Substitutions in a nanobody against the ribonuclease P protein component

The target is the ribonuclease P protein component from Pseudomonadota: MAVRVRRLMVRSDFLKVKLGRRASTQSFVVQYLDVEAEDGLAVGFTASTKGVGNAVARNRARRRLKAVFDEVCRLNPDAAGQGKWLVLVAKAPILEIDYKYLVKDMRKALTEAGITC

The starting nanobody, numbered sequentially along its chain: QVQLQESGGGLVQAGGSLRLSCAASERTSNLYSMGWFRQGPGKEREFAAAILRIDDSTYYADSVKGRFTISRDNDKNTVYLQMNSLKPDDTAVYYCAASPRVLIRGIRDESKYDYWGQGTQVTVSS

Modelled complex:
Amino acid sequence: MAVRVRRLMVRSDFLKVKLGRRASTQSFVVQYLDVEAEDGLAVGFTASTKGVGNAVARNRARRRLKAVFDEVCRLNPDAAGQGKWLVLVAKAPILEIDYKYLVKDMRKALTEAGITC
Amino acid sequence: QVQLQESGGGLVQAGGSLRLSCAASERTSNLYSMGWFRQGPGKEREFAAAILRIDDSTYYADSVKGRFTISRDNDKNTVYLQMNSLKPDDTAVYYCAASPRVLIRGIRDESKYDYWGQGTQVTVSS
């Protein structure tokens, strides 16, 4: 049976995660909640006009966040079985920060959030 | 290492009210799901009410909805169950239960709760 990291899709779930805990980096924030293990690992990606800019900038921000999260975590077969909900919130520096620093920051932030990747 | 202590049980006439309290031994904000289960004479333990700490969402069994109210203190690890319009069928041992996780689908499932109190008897006379 393939176990996959889910996308968090429901607005009320994003709002619950926003009320949870967070791990911050220079270019993004990881908001997270511990949930029952059977719910698995779910991730959402957000970028706001105020925080990041216009639609092109927001799309770029989300794309960069998704790419680095996939490399660091989603593609590890053991990641999906964890009972965690995450929302990755872009900050403006994500648009230009070197990808290698994004990878380093993502590993650190997910470790701080207690996520095994 | 987390201990839950119930209080407030007792004998009450039908139509009366009772307020249960549950205090957690640790001063920690890590108990994100707390609730009450009850076991009547000769019955299996069943869900009564629960509250999520993160957003104060509340959940009730159909049998108590509208009569029971669950609440919590902001500054304390204490949860309350206000029981109004009590009926003889509400007679049970009431158990406080807690989980460090936000229970999404399992809020009503006793197997998802990690910590349990010893129970307090509520007896409703006719």

All structures and outcomes here were computed, with predicted models standing in for laboratory measurement.

1. Swapping in G106R left the nanobody a weaker predicted binder than its parent, the starting design. Gly106, in CDR3, formed a hydrogen bond through its backbone to target Glu36. Arginine kept that bond and added packing against Glu36, but formed no salt bridge with it. These contacts do not explain the loss, though the loop may depend on backbone angles that glycine adopts most easily. Gly106 was retained.

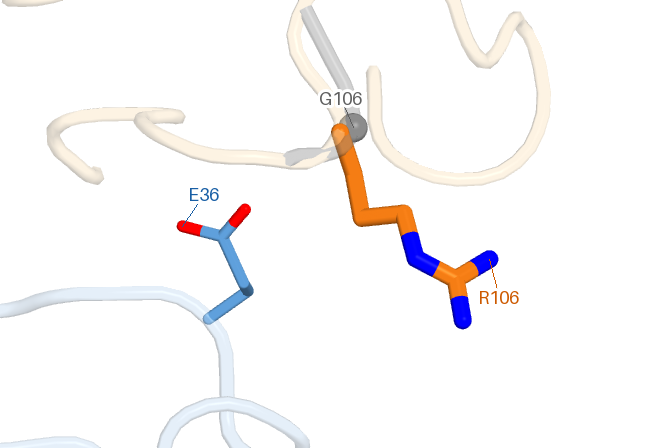
The G106R substitution beside target Glu36, with the old side chain in gray, the new one in orange and target residues in blue. The close-ups each come from a single predicted structure, whose polar contacts are dashed; the discussion ignores those that don't recur across predictions.

2. When the nanobody carried L103Y, its predicted affinity fell. Leu103, also in CDR3, rested against Glu36 of the target. With tyrosine there, the complex could not be modelled reliably, so no new contacts could be assigned. A rigid ring with a hydroxyl group may be harder to accommodate than leucine's compact hydrocarbon side chain. The parent was unchanged.

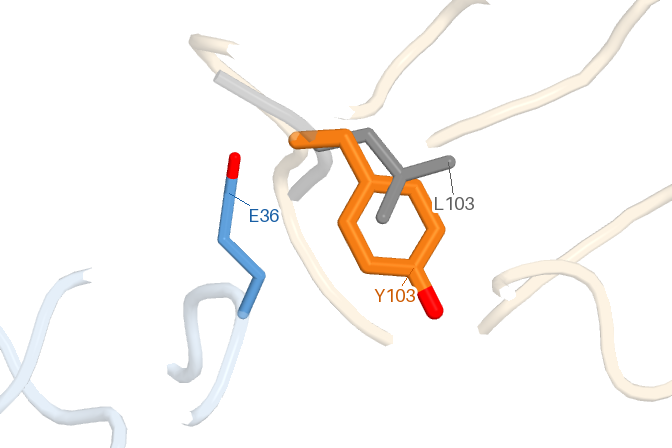
The L103Y substitution and target Glu36.

3. In a word, the prediction for I54E was worse, and by a wide margin. Ile54, in CDR2, lay against the target's Leu19 and Leu33, and the glutamate variant had no dependable binding pose. Pressing a carboxylate against leucines would strip away its water without supplying a polar partner, a likely reason for the loss. Isoleucine stayed.

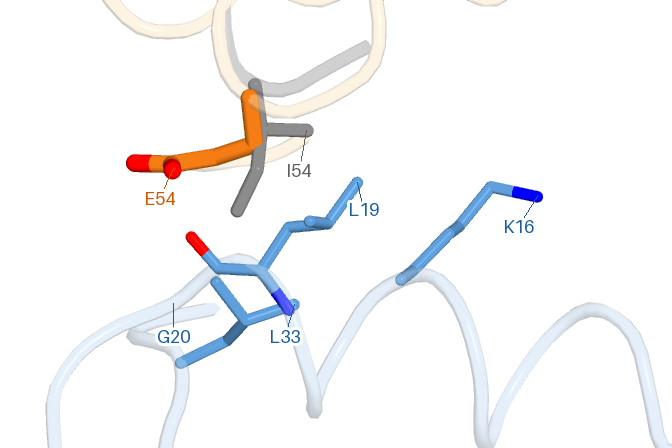
The I54E substitution with target Lys16, Leu19, Gly20 and Leu33.

4. The computed effect of R101H on affinity was strongly detrimental. Arg101, in CDR3, packed against target Asp34 and Val35, while the placement of the histidine variant was uncertain. Arginine offers a long, flexible chain for packing and a positive charge that suits an acidic neighbourhood, even without a salt bridge. Histidine is shorter and mostly uncharged, so it probably supplied neither advantage. It was discarded.

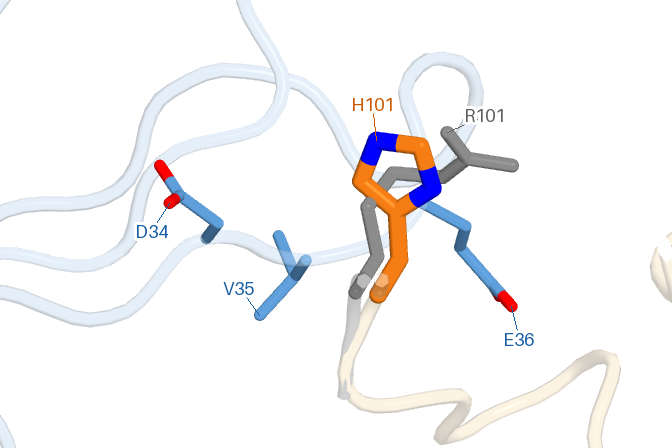
The R101H substitution with target Asp34, Val35 and Glu36.

5. I54V, applied to the starting design, yielded a looser binder in the prediction. Where Ile54 had sat firmly on target Leu19 and Leu33, valine only grazed those residues and Lys16. Valine is similarly hydrophobic and branched but one carbon shorter, and in this parent it apparently fell short of the target surface. The substitution was not kept.

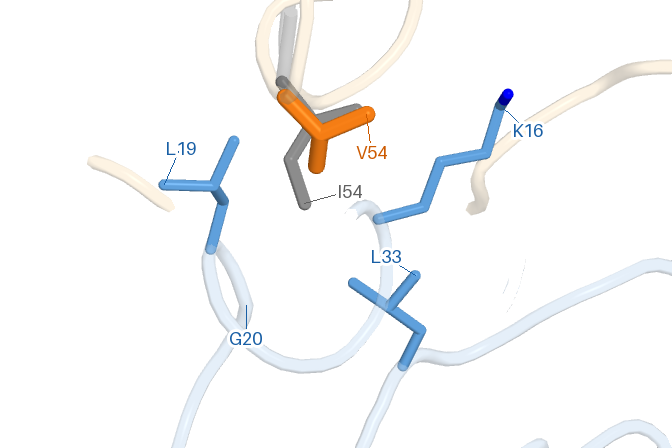
The I54V substitution with target Lys16, Leu19, Gly20 and Leu33.

6. Following R101G, the modelled complex was much less stable. Glycine removed the side chain that had lain along target Asp34 and Val35, and no trustworthy pose emerged. Added loop flexibility may have contributed, but the similar result with histidine suggested that arginine's reach or charge was what mattered. The parent kept Arg101.

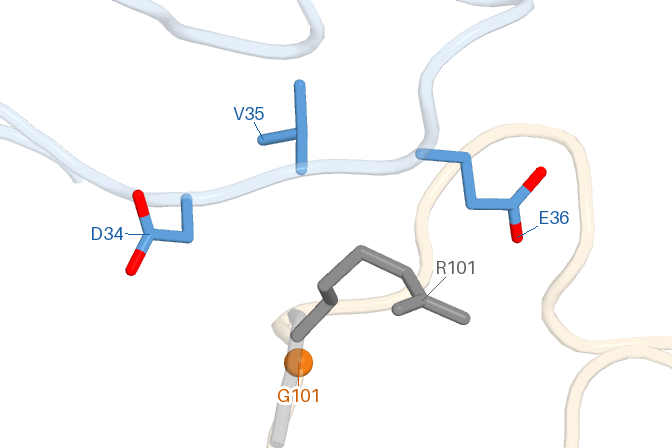
The R101G substitution with target Asp34, Val35 and Glu36.

7. Swapping in L103H gave a weaker predicted binder. Histidine made only glancing contact with target Glu36, against which leucine had packed. Although histidine can donate a hydrogen bond to a carboxylate, none appeared. As with tyrosine, a flat ring seemed a poor replacement for leucine's branched shape, and Leu103 remained.

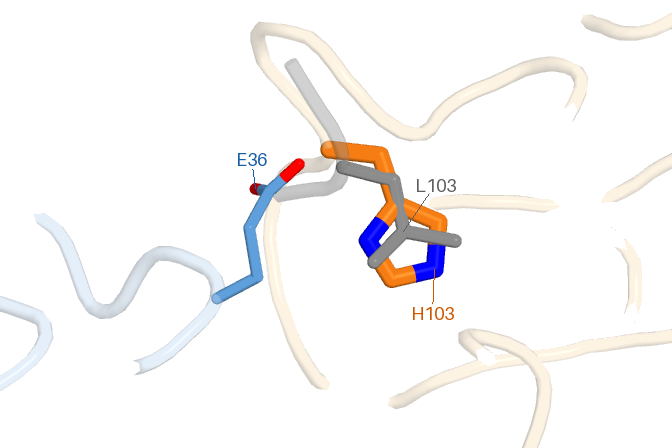
The L103H substitution and target Glu36.

8. When the nanobody carried R105Y, its expected affinity dropped sharply. Arg105, in CDR3, formed a salt bridge with target Asp39 and a hydrogen bond from its own backbone to Glu36. The tyrosine variant could not be placed on the target with confidence. Tyrosine has the same backbone groups but no positive charge, which points to the lost ion pair as a likely cause. Arg105 was retained.

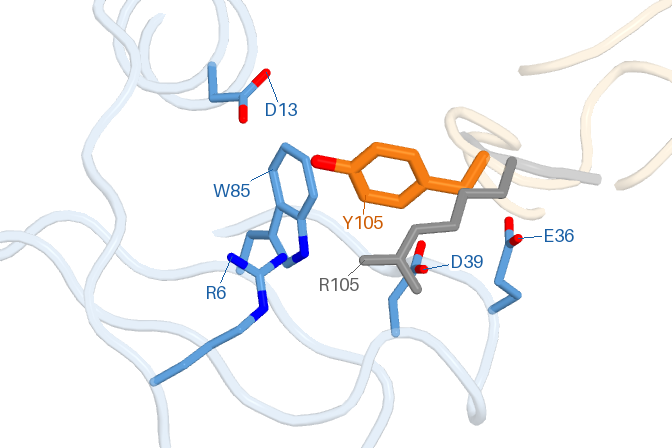
The R105Y substitution with target residues including Glu36, Asp39 and Trp85.

9. Summed up in a word, the prediction for I104F was better. Like isoleucine, phenylalanine at this CDR3 position packed on target Val35 and Trp85 and hydrogen-bonded through its backbone to Glu36. The changes in contacts lay elsewhere. In CDR1, Asn30 now packed on target Arg21 and Tyr32 on target Leu33, while Lys112 in CDR3 gained a salt bridge with target Glu36. The salt bridge from nanobody Asp55 to target Lys16 was lost. The larger ring may have filled the hydrophobic site more fully and settled the nanobody into a position that brought CDR1 into play. This variant became the parent.

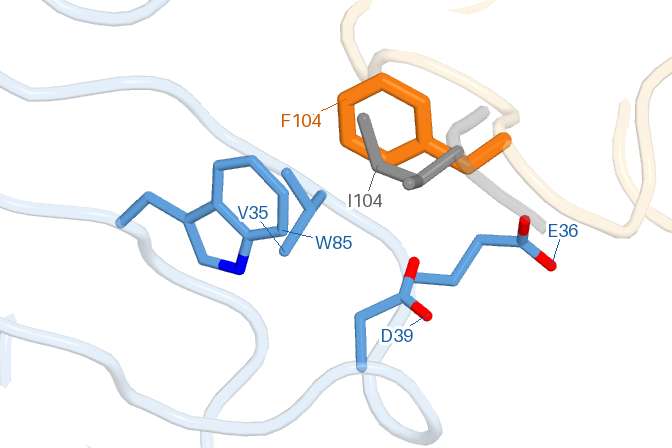
The I104F substitution with target Val35, Glu36, Asp39 and Trp85.

10. The computed effect of I54V on affinity, now alongside Phe104, was beneficial. In this parent Ile54 packed on target Lys16 and Leu33, rather than Leu19 and Leu33, and valine preserved that arrangement. Nanobody Asp55 and Phe104 also came to pack on Lys16. The same substitution had been unfavorable in the starting design, so its value depended on the residue at 104. Plausibly, the shifted interface left less room at 54, and a shorter side chain let its neighbours close in. I54V/I104F was carried forward.

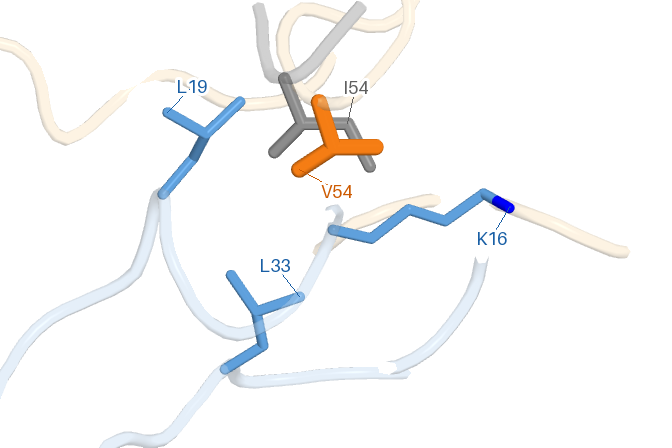
The I54V substitution with target Lys16, Leu19 and Leu33.

11. Y32E, applied to this parent, yielded a far looser predicted binder. Tyr32 in CDR1 packed against target Gly20 and Leu33, whereas glutamate made no lasting contact with the target. Nanobody Val54 picked up target Leu19, but Asp55 lost its packing on target Lys16. A broad ring can cover a surface with little side-chain polarity, while a carboxylate probably prefers to stay in water. Tyrosine was kept.

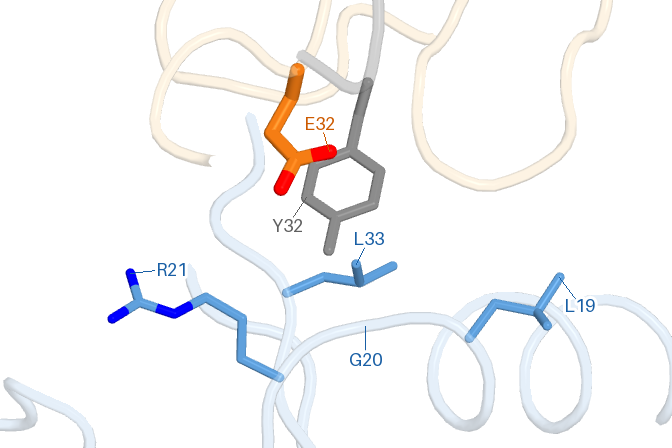
The Y32E substitution with target Leu19, Gly20, Arg21 and Leu33.

12. Following P100G, the modelled complex was more stable. Proline and glycine at this CDR3 position both merely brushed target Asp34, so direct contacts do not account for the gain. Proline restricts the backbone, and replacing it may have let the adjoining residues, from Arg101 to Gly106, lie more comfortably along the target. I54V/P100G/I104F became the parent.

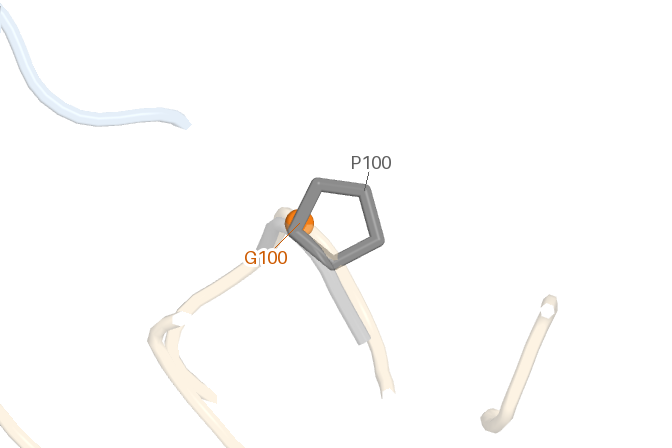
The P100G substitution, with no target residue near enough to be drawn.

13. Swapping Y32E into the Gly100 parent left a much weaker predicted binder. Here Tyr32 packed on target Leu33 and hydrogen-bonded to the backbone of Leu19; glutamate did neither and only skimmed target Arg21. Nanobody Arg101 gained hydrogen bonds to the target backbone at Val35 and Gly83, and Val54 reached Leu19. However, Asp55 lost its packing on target Lys16, as did Arg105 on target Asp39. The result in both parents suggested that contacts gained elsewhere could not make up for the tyrosine, which stayed.

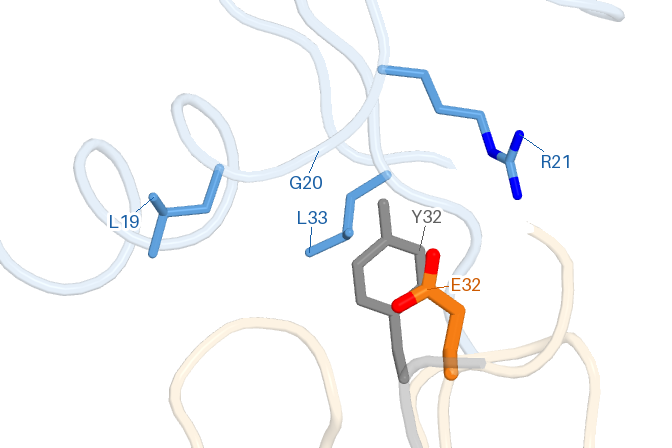
The Y32E substitution in the Gly100 background, with target Leu19, Gly20, Arg21 and Leu33.

14. When the nanobody carried F104V, its predicted affinity fell steeply. Valine kept the packing on target Val35 and Trp85 and the backbone hydrogen bond to Glu36, and it touched Asp39, but it no longer reached Lys16. Nanobody Tyr32 and Val54 both came away from target Leu33, and Arg105 stopped packing on Glu38. In exchange, Val54 met Leu19, Asp55 regained its salt bridge with Lys16, and Arg101 bonded to the backbone of Val35. Parts of this pattern recalled the starting design, suggesting that a large side chain at 104 supported the arrangement around Leu33. Phe104 was retained.

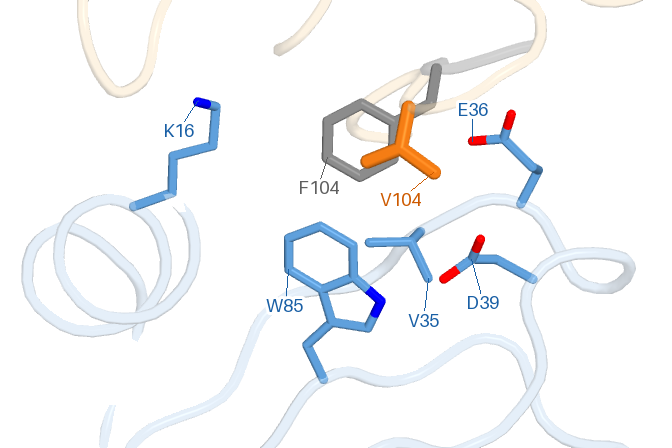
The F104V substitution with target Lys16, Val35, Glu36, Asp39 and Trp85.

15. The word for V54H, as predicted, was worse, and greatly so. Val54 fitted against target Lys16 and Leu33, while histidine left the binding pose unresolved. A larger, polar ring probably suited neither the space nor the surface formed by leucine and the hydrocarbon part of lysine. This agreed with the earlier glutamate result, and valine remained.

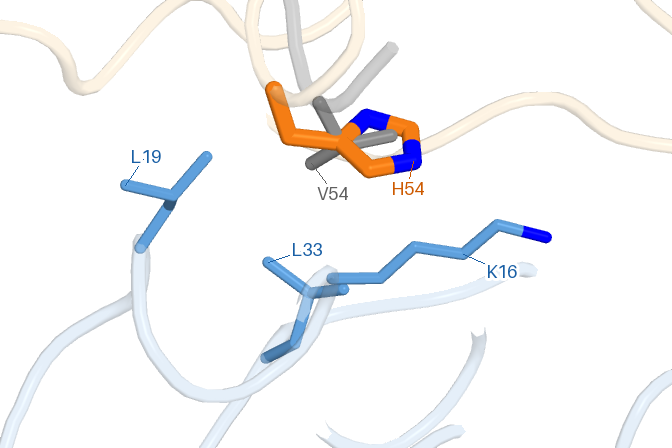
The V54H substitution with target Lys16, Leu19 and Leu33.

16. The computed effect of L103F on affinity was strongly detrimental. Phenylalanine still packed on target Glu36, but nanobody Phe104 and Arg105 both lost their backbone hydrogen bonds to that residue, and Arg105 no longer packed on target Asp39. Phe104 gained packing on Asp39 and Lys112 on Glu36, and Arg105 formed a salt bridge with target Glu38, yet these did not compensate. The ring seems to have displaced the loop. Since tyrosine and histidine had also fared poorly, the difficulty at 103 was probably ring shape more than polarity. Leucine was kept.

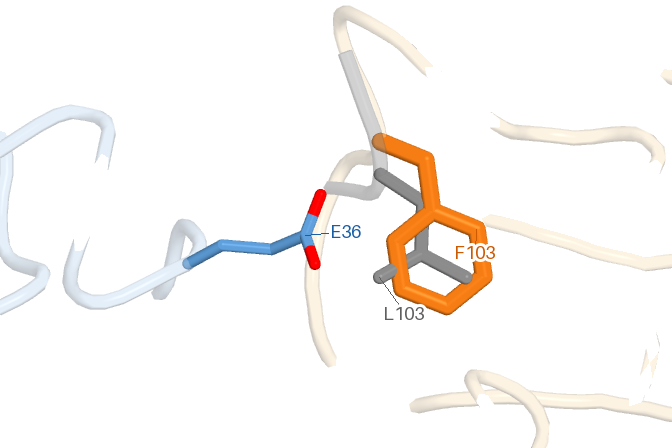
The L103F substitution and target Glu36.

The best design overall was I54V/P100G/I104F, predicted with a confident interface to bind far better than the starting nanobody: QVQLQESGGGLVQAGGSLRLSCAASERTSNLYSMGWFRQGPGKEREFAAAILRVDDSTYYADSVKGRFTISRDNDKNTVYLQMNSLKPDDTAVYYCAASGRVLFRGIRDESKYDYWGQGTQVTVSS

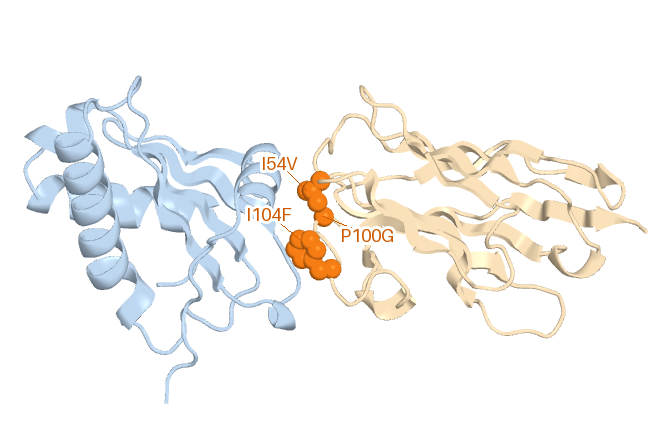
The final complex, with the target in pale blue, the nanobody in pale orange and the side chains that differ from the start as orange spheres.

Against this target, the predictions favor a CDR3 that follows the stretch from target Leu33 to Asp39. Nanobody Val102 packs on Leu33 and pairs backbone to backbone with Asp34, while the backbones of residues 104 to 106 hydrogen-bond to Glu36. That arrangement was best served by a flexible glycine at 100, leucine at 103 and glycine at 106. Position 104 favors a large aromatic side chain against target Lys16, Val35 and Trp85.

Long, positively charged side chains suit the target's acidic residues: Arg101 lies along Asp34 and Val35, Arg105 pairs with Asp39, and Lys112, which was never varied, pairs with Glu36 and Glu38. Around target Lys16, Leu19 and Leu33, the models favor tyrosine at 32 and a compact hydrophobic residue at 54, with valine preferred once Phe104 is present. Nanobody Asn30 and Asp55 add packing on target Arg21 and Lys16, respectively.

The predictions argue against glutamate at 32, charged or polar residues at 54, rings at 103, a small side chain at 104, arginine at 106, and giving up the arginine at 101 or 105.